Substitutions in a helical minibinder against an Actinomycetes ankyrin repeat protein

The binder covered a mostly helical surface of the target, a stretch of three ankyrin repeats from Actinomycetes that may be one domain of a larger protein. Alanines, leucines and a phenylalanine made much of this surface nonpolar, with histidines, threonines and charged side chains among them.

Target sequence: MSGYWTPAPHAVEQEDAETLARLLAAGSDPDEVFGDMTLLTHAIDVEGDGALQSRGPLTVHTTAALPAFGADPEPADPGGRTPVDMAKHDGHDLATRLLHTHIGRRAAHGG

The starting design was a 64-residue minibinder with two helices joined by a loop: GPLRRLASIILRAFFAAIRALEAYVDRAADDGGDVSDDDTDDFVEFIESLARAHLRVARAIRRQ

In silico complex, binder last:
Amino acid sequence: MSGYWTPAPHAVEQEDAETLARLLAAGSDPDEVFGDMTLLTHAIDVEGDGALQSRGPLTVHTTAALPAFGADPEPADPGGRTPVDMAKHDGHDLATRLLHTHIGRRAAHGG
Amino acid sequence: GPLRRLASIILRAFFAAIRALEAYVDRAADDGGDVSDDDTDDFVEFIESLARAHLRVARAIRRQ
């Protein structure tokens, strides 16, 4: 059943990082859960799978945008997957490094 | 209006920075090198600052 996504998960699914950023700036919850995933684990899944399938360059557009706009990069989604574990499983090295960096920065400034 | 233009400019800069990182990583990989932890820390700090700026401008637009 397509078409049931709220706007932010829809933007993530479409890899429309600019729309996602605008929604977050307008007040959308950066930690929104849709189904078994947060926006961030959803973004990692989409961007990692797309790169693996196409064998093209890895991209981090939505994966980088979400933590910068306030998404928590550390906790597991309802499916039990953490963002770092998902990025590692997909072999998405740039995403993995950016996530670790965000986690470390939040611990230093928020902790 | 001018605040909406500013918000658009900031967001374009935000994603231009991400595209530049992607290109930098691809170039480093082609040369057998890698991106340093210091470079990724500086990059994350930079895009976080752009995101905060965009959020501040978005808030200002809502107050109009």

All structures and effects on binding were computed with a model, and none was measured. Each variant was made from the running best and compared with it, and substitutions were always in the binder.

1. The first variant put proline in place of Leu55 and alanine in place of Arg62, both in the second helix. Leu55 had rested on target Ala25 and Phe69, and Arg62 had hydrogen-bonded to the Ala25 backbone. The variant came out far behind the starting design in the prediction. Pro55 kept only Phe69, and Ala62 had no lasting contact. Proline lacks a backbone amide hydrogen and may have distorted the helix, though its effect was not isolated.

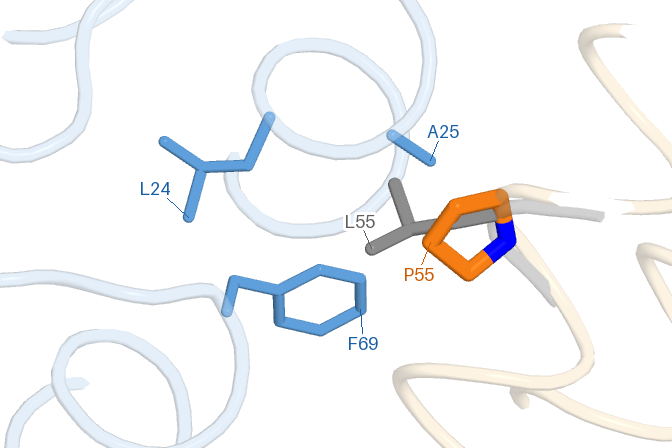
Proline (orange) in place of binder Leu55 (gray), with target Leu24, Ala25 and Phe69 (blue). Only one of the repeated predictions is pictured each time, with dashes for its possible hydrogen bonds; only those that persist from model to model count as bonds in the text.

2. Serine went in place of Asp41 and leucine in place of Phe43, in the second helix. Asp41 had formed a salt bridge with target Arg105, while Phe43 had lain against target Leu98. The pair was predicted to destabilize the complex. Ser41 only grazed target Thr101, Leu43 held no contact, and the binder's loop lost its bonds to target Arg97. Poorer cover of Leu98 and a looser loop could both have contributed.

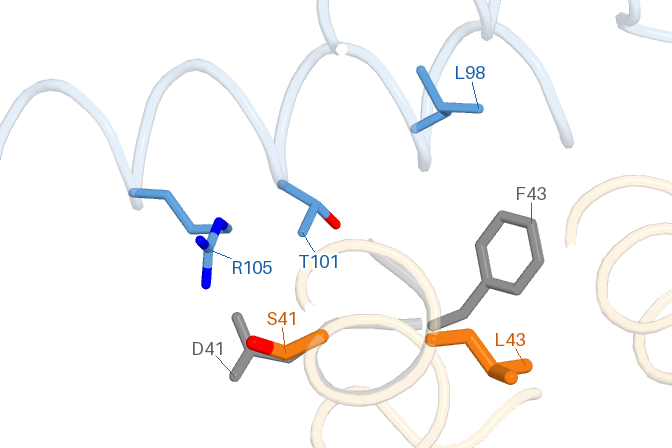
Serine in place of Asp41 and leucine in place of Phe43, with target Leu98, Thr101 and Arg105.

3. This variant had tryptophan in place of Phe14 in the first helix and histidine in place of Val44 in the second. Phe14 had covered target Ala65, Ala68 and Phe69, and Val44 had met target Thr101, His102 and Arg105. The change was predicted to be severely damaging. The binder could not be placed reliably, so no new contacts could be read. Either larger side chain may have crowded the interface.

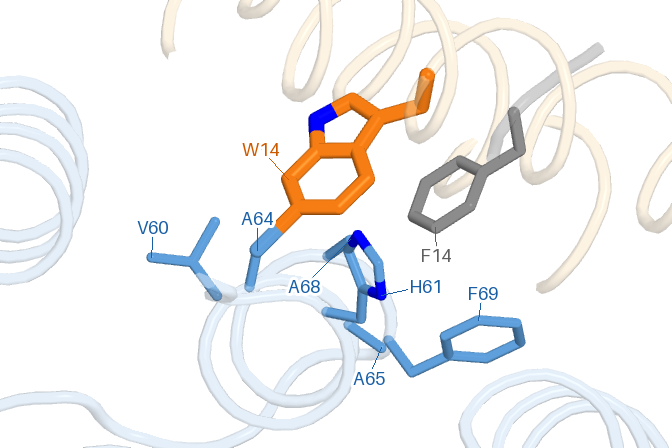
Tryptophan in place of Phe14, with target residues including Ala65, Ala68 and Phe69.

4. Early in the second helix, leucine went in place of Thr40 and serine in place of Asp41. Thr40 had only brushed target Arg97 and Thr101, while Asp41 had paired with target Arg105. This variant came out ahead in the prediction and became the running best, with both substitutions carried forward. Leu40 settled against target Arg97 and Leu98, and Ser41 made only marginal contact. Added nonpolar packing plausibly outweighed the lost salt bridge.

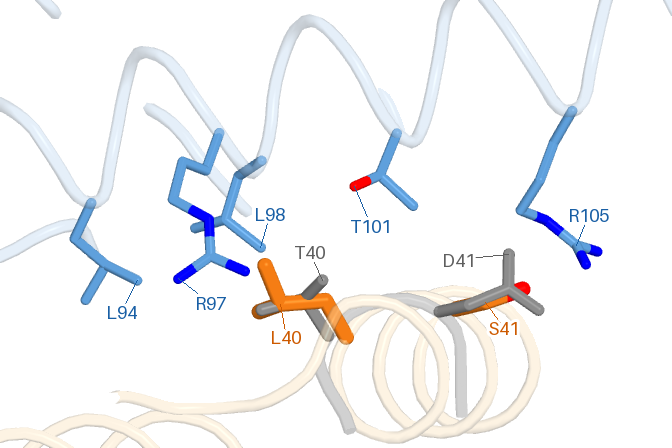
Leucine in place of Thr40 and serine in place of Asp41, with target Arg97, Leu98, Thr101 and Arg105.

5. The first helix received tyrosine in place of Ile18 and leucine in place of Glu22. Ile18 had touched target Val60, His61 and Ala64. Glu22 had lain along target Thr59 to His61, hydrogen-bonding to His61 and the Val60 backbone. The substitutions were expected to hurt. Tyr18 gained a hydrogen bond to the Ala64 backbone but left His61, and Leu22 hardly reached the target. A bulky ring combined with the loss of a polar side chain may have suited this edge poorly.

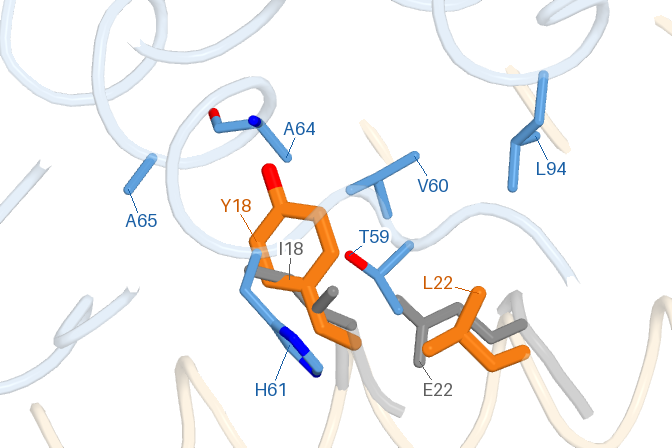
Tyrosine in place of Ile18 and leucine in place of Glu22, with target Thr59, Val60, His61 and Ala64.

6. Valine went in place of both Ile18, which had contacted target Val60, His61 and Ala64, and Ala58, which had met target Ala25 from late in the second helix. Both together were predicted to be tolerated, and the running best stood. Each valine kept its predecessor's partners, suggesting some latitude in size among aliphatic side chains here.

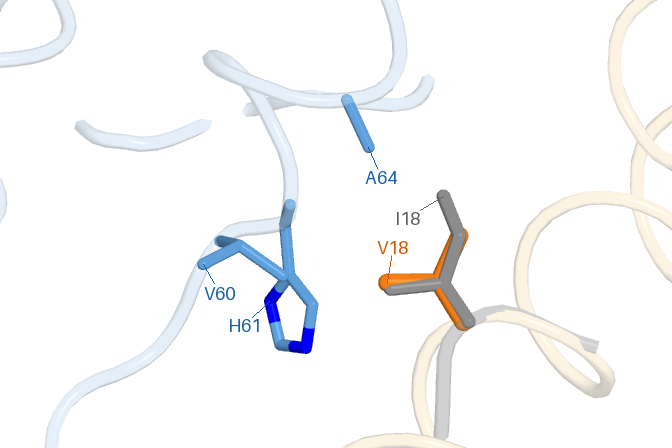
Valine in place of Ile18, with target Val60, His61 and Ala64.

7. Next came aspartate in place of Glu22 and valine in place of Glu48. Glu22 had hydrogen-bonded to target Val60 and His61. Glu48, in the second helix, had touched target Ala68, hydrogen-bonded to His102 and paired with Arg105. The prediction was about level, and neither substitution was kept. Asp22 touched only target Thr59, while Val48 leaned on Ala68 and Arg105. The lost polar bonds apparently offered little net benefit, perhaps because water competes for such partners.

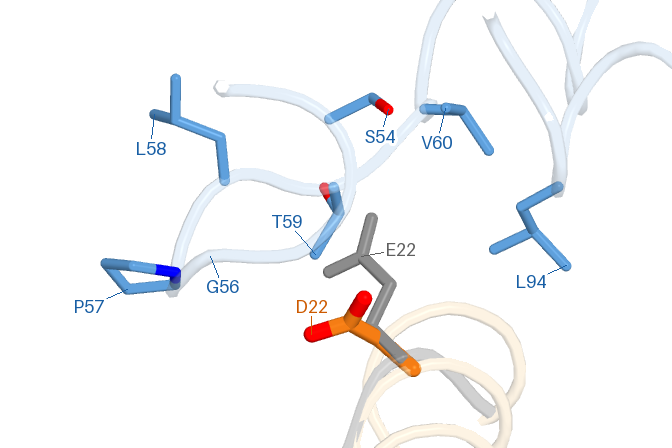
Aspartate in place of Glu22, with target residues including Leu58, Thr59 and Val60.

8. Near the start of the second helix, lysine went in place of Asp37 and aspartate in place of Ser41. Asp37 had formed a salt bridge with target Arg97, and Ser41 had skimmed target Thr101 and Arg105. Predicted binding was essentially unchanged, as was the running best. Lys37 scarcely met Arg97, and the restored Asp41 did not recover its bridge to Arg105. Charge pairing at these positions seemed to matter little.

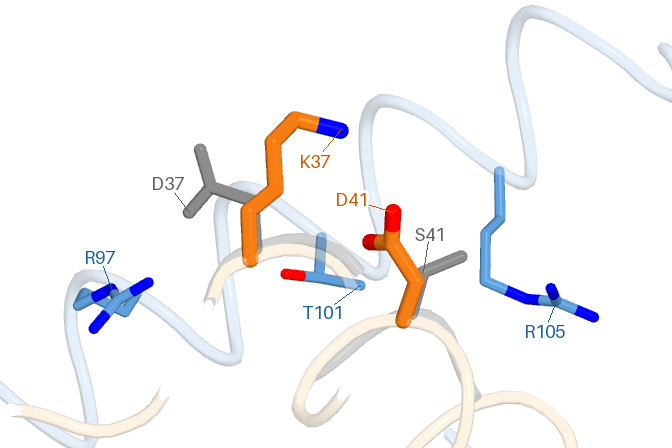
Lysine in place of Asp37 and aspartate in place of Ser41, with target Arg97, Thr101 and Arg105.

9. This variant carried leucine in place of Phe14 and glutamine in place of Arg62. Phe14 had spanned target Ala65, Ala68 and Phe69, and Arg62 had bonded to the backbone of target Ala25. The pair was expected neither to help nor to hurt and was not retained. Leu14 kept only Phe69, and Gln62 lost the hydrogen bond. New packing of binder Ile47 on target Ala64, and binder His54 on Phe69, may have compensated.

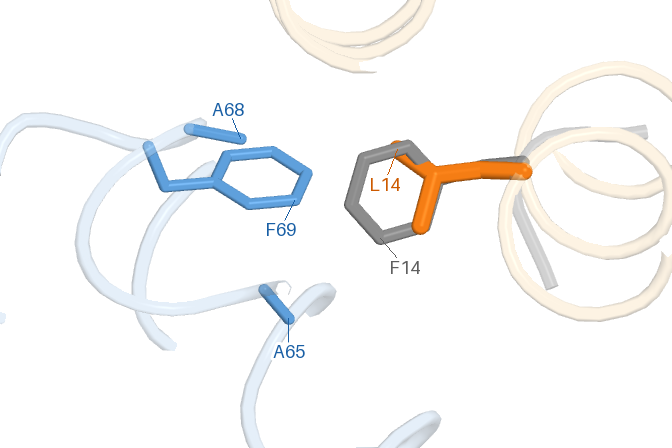
Leucine in place of Phe14, with target Ala65, Ala68 and Phe69.

10. Phenylalanine went in place of Leu21, which had touched target Leu94 from the first helix, and leucine in place of Phe46, a second-helix residue with no regular target partner. The variant came out about even in the prediction and was set aside. Phe21 still met Leu94, and Leu46 stayed off the interface, so the ring probably added little to what leucine supplied.

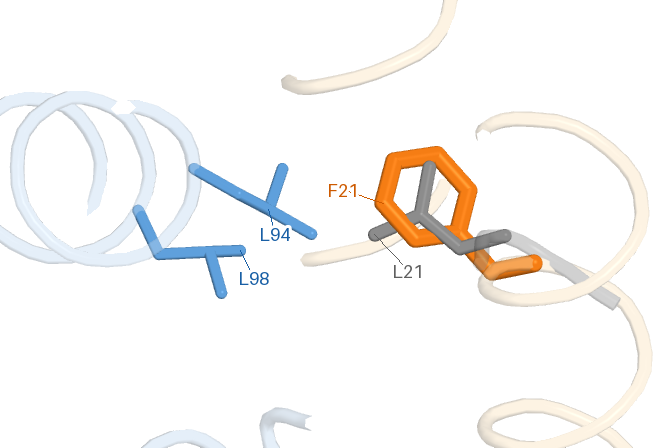
Phenylalanine in place of Leu21, with target Leu94 and Leu98.

11. The first helix took valine in place of Phe14 and leucine in place of Val25. Phe14 had sat over target Ala65, Ala68 and Phe69, and Val25 against target Leu94. In the prediction this variant fell behind. Leu25 kept Leu94, but Val14 only grazed Phe69, and binder Leu21, Phe43 and Ile47 lost packing contacts. Valine may have been too short to fill the space, although the two substitutions were not tested separately.

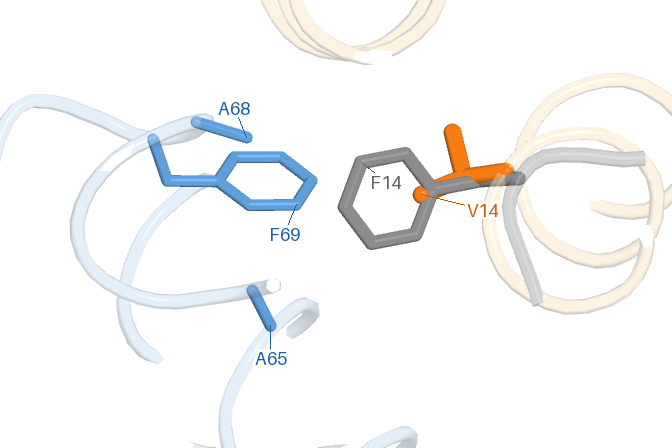
Valine in place of Phe14, with target Ala65, Ala68 and Phe69.

12. In the second helix, arginine went in place of Asp42, which had no persistent target contact, and valine in place of Ala58, which had touched target Ala25. The changes were predicted to be tolerated, without displacing the running best. Arg42 found no partner, Val58 stayed on Ala25, and binder Arg62 lost its hydrogen bond there. The charge reversal probably lay too far from the target to matter.

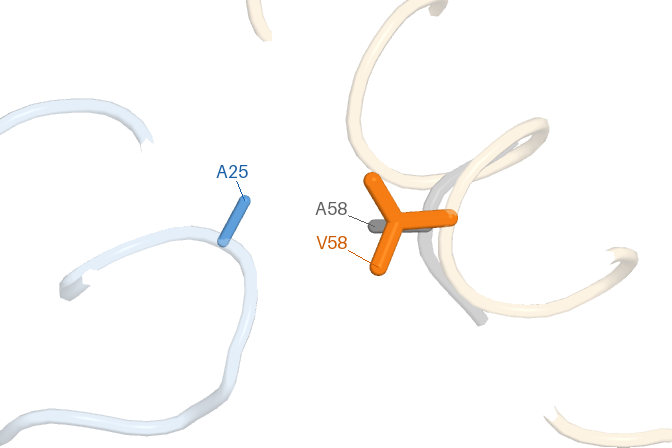
Valine in place of Ala58, with target Ala25.

13. Valine in place of Leu11 was combined with alanine in place of Arg19, both in the first helix. Leu11 had rested on target Ala21 and Arg22, and Arg19 had brushed target His61. No clear change was predicted, so the running best remained. Val11 shifted to target Glu18, and Ala19 made no contact. Binder His54 now met target Arg22 and Ala25, possibly making up for the shorter side chain.

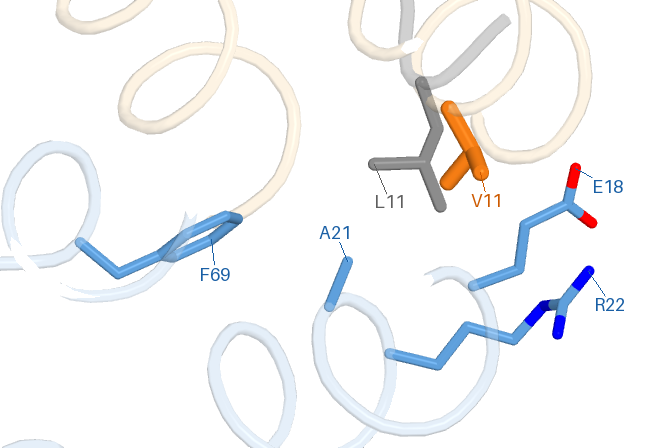
Valine in place of Leu11, with target Glu18, Ala21, Arg22 and Phe69.

14. Valine went in place of Ala28 in the first helix and tyrosine in place of His54 in the second. Ala28 had been off the interface, and His54 had only skimmed target Ala25 and Phe69. The pair was predicted to stabilize the complex and was carried forward in the new running best. Tyr54 packed against Ala25 and Phe69, while Val28 had no target partner. The larger ring likely covered this nonpolar patch better, though an indirect effect of Val28 could not be excluded.

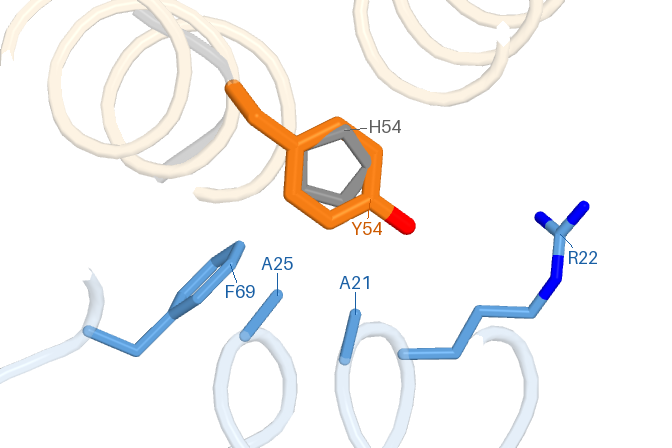
Tyrosine in place of His54, with target Ala21, Arg22, Ala25 and Phe69.

15. This variant had glutamate in place of Val35, in the loop, and tyrosine in place of Glu48. The Val35 backbone had hydrogen-bonded to target Arg97, and Glu48 had engaged target Ala68, His102 and Arg105. The combination was predicted to be damaging. Glu35 added a salt bridge to Arg97, but Tyr48 lay on Ala68 and Arg105 without polar bonds, and binder Leu21 and Val44 lost some packing. Since valine had been tolerated at position 48, the ring's bulk or a disturbed loop seemed likelier causes than the missing bonds alone.

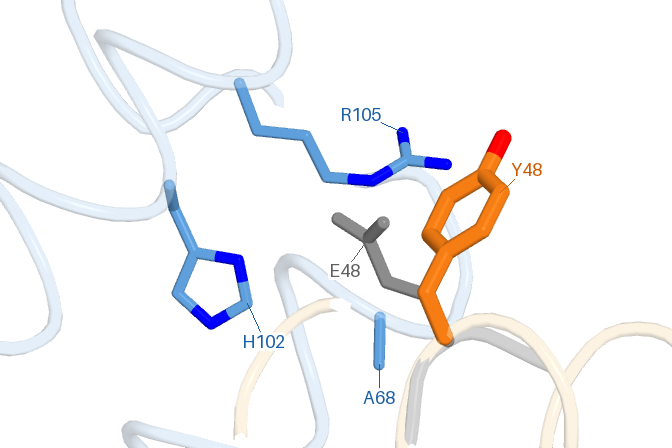
Tyrosine in place of Glu48, with target Ala68, His102 and Arg105.

16. Valine went in place of Phe15 in the first helix and asparagine in place of Val44 in the second. Phe15 had covered target Ala17, Glu18, Ala21 and Ala65, and Val44 had met target Thr101, His102 and Arg105. The substitutions were predicted to be advantageous, and both entered the running best. Val15 kept Ala17 and Glu18, Asn44 hydrogen-bonded to the backbone of target Leu98, and binder Arg19 gained a hydrogen bond to target His61. The new bonds, or a better seating of the first helix, may explain the gain, but neither substitution was isolated.

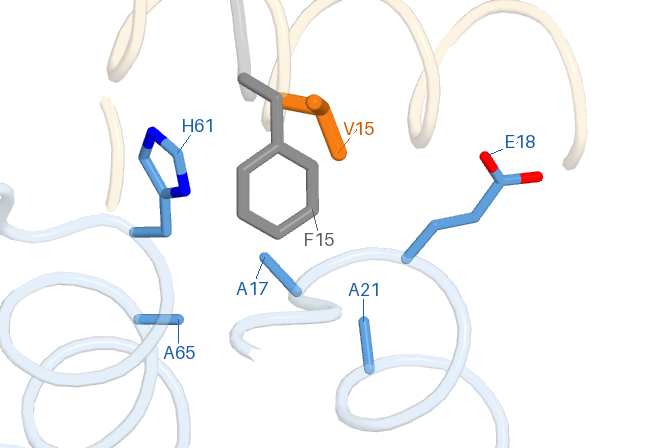
Valine in place of Phe15, with target Ala17, Glu18, Ala21, His61 and Ala65.

Variant 16 was the overall best, far ahead of the starting design in the prediction and with a confidently modelled interface. It differed from the start by Val15, Val28, Leu40, Ser41, Asn44 and Tyr54.

Final sequence: GPLRRLASIILRAFVAAIRALEAYVDRVADDGGDVSDDDLSDFNEFIESLARAYLRVARAIRRQ

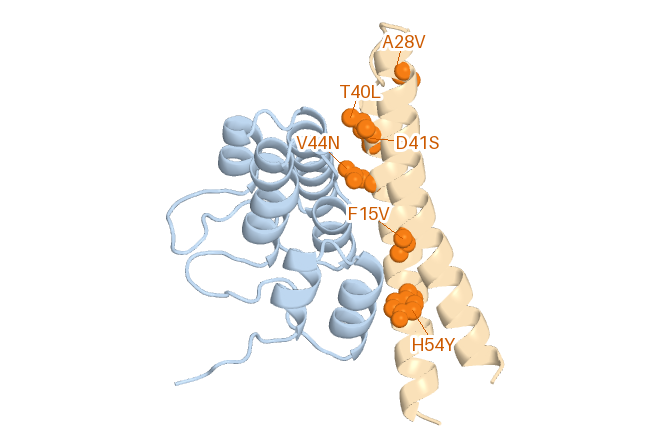
The final complex, with the target in pale blue, the binder in pale orange and side chains that differ from the start as orange spheres.

The predictions favored broad nonpolar cover of this target by suitably sized side chains. Binder Phe14, Ile18, Ile47 and Ala51 covered the patch formed by target Ala64, Ala65, Ala68 and Phe69, and an aromatic Tyr54 with Leu55 extended that cover to target Ala25. Binder Leu21, Val25, Leu40 and Phe43 covered target Leu94 and Leu98. A compact valine at position 15 was favored together with a hydrogen-bonding asparagine at 44, whereas the polar bonds of binder Glu22, Asp37, Glu48 and Arg62 could be lost in some variants at little predicted cost.

Because substitutions came in pairs, the cautions are inferences. The predictions favored phenylalanine or leucine at binder position 14 over tryptophan or valine, and keeping the ring at 43. They argued against proline at 55, bulky rings at 18, 44 and 48, and leucine at 22.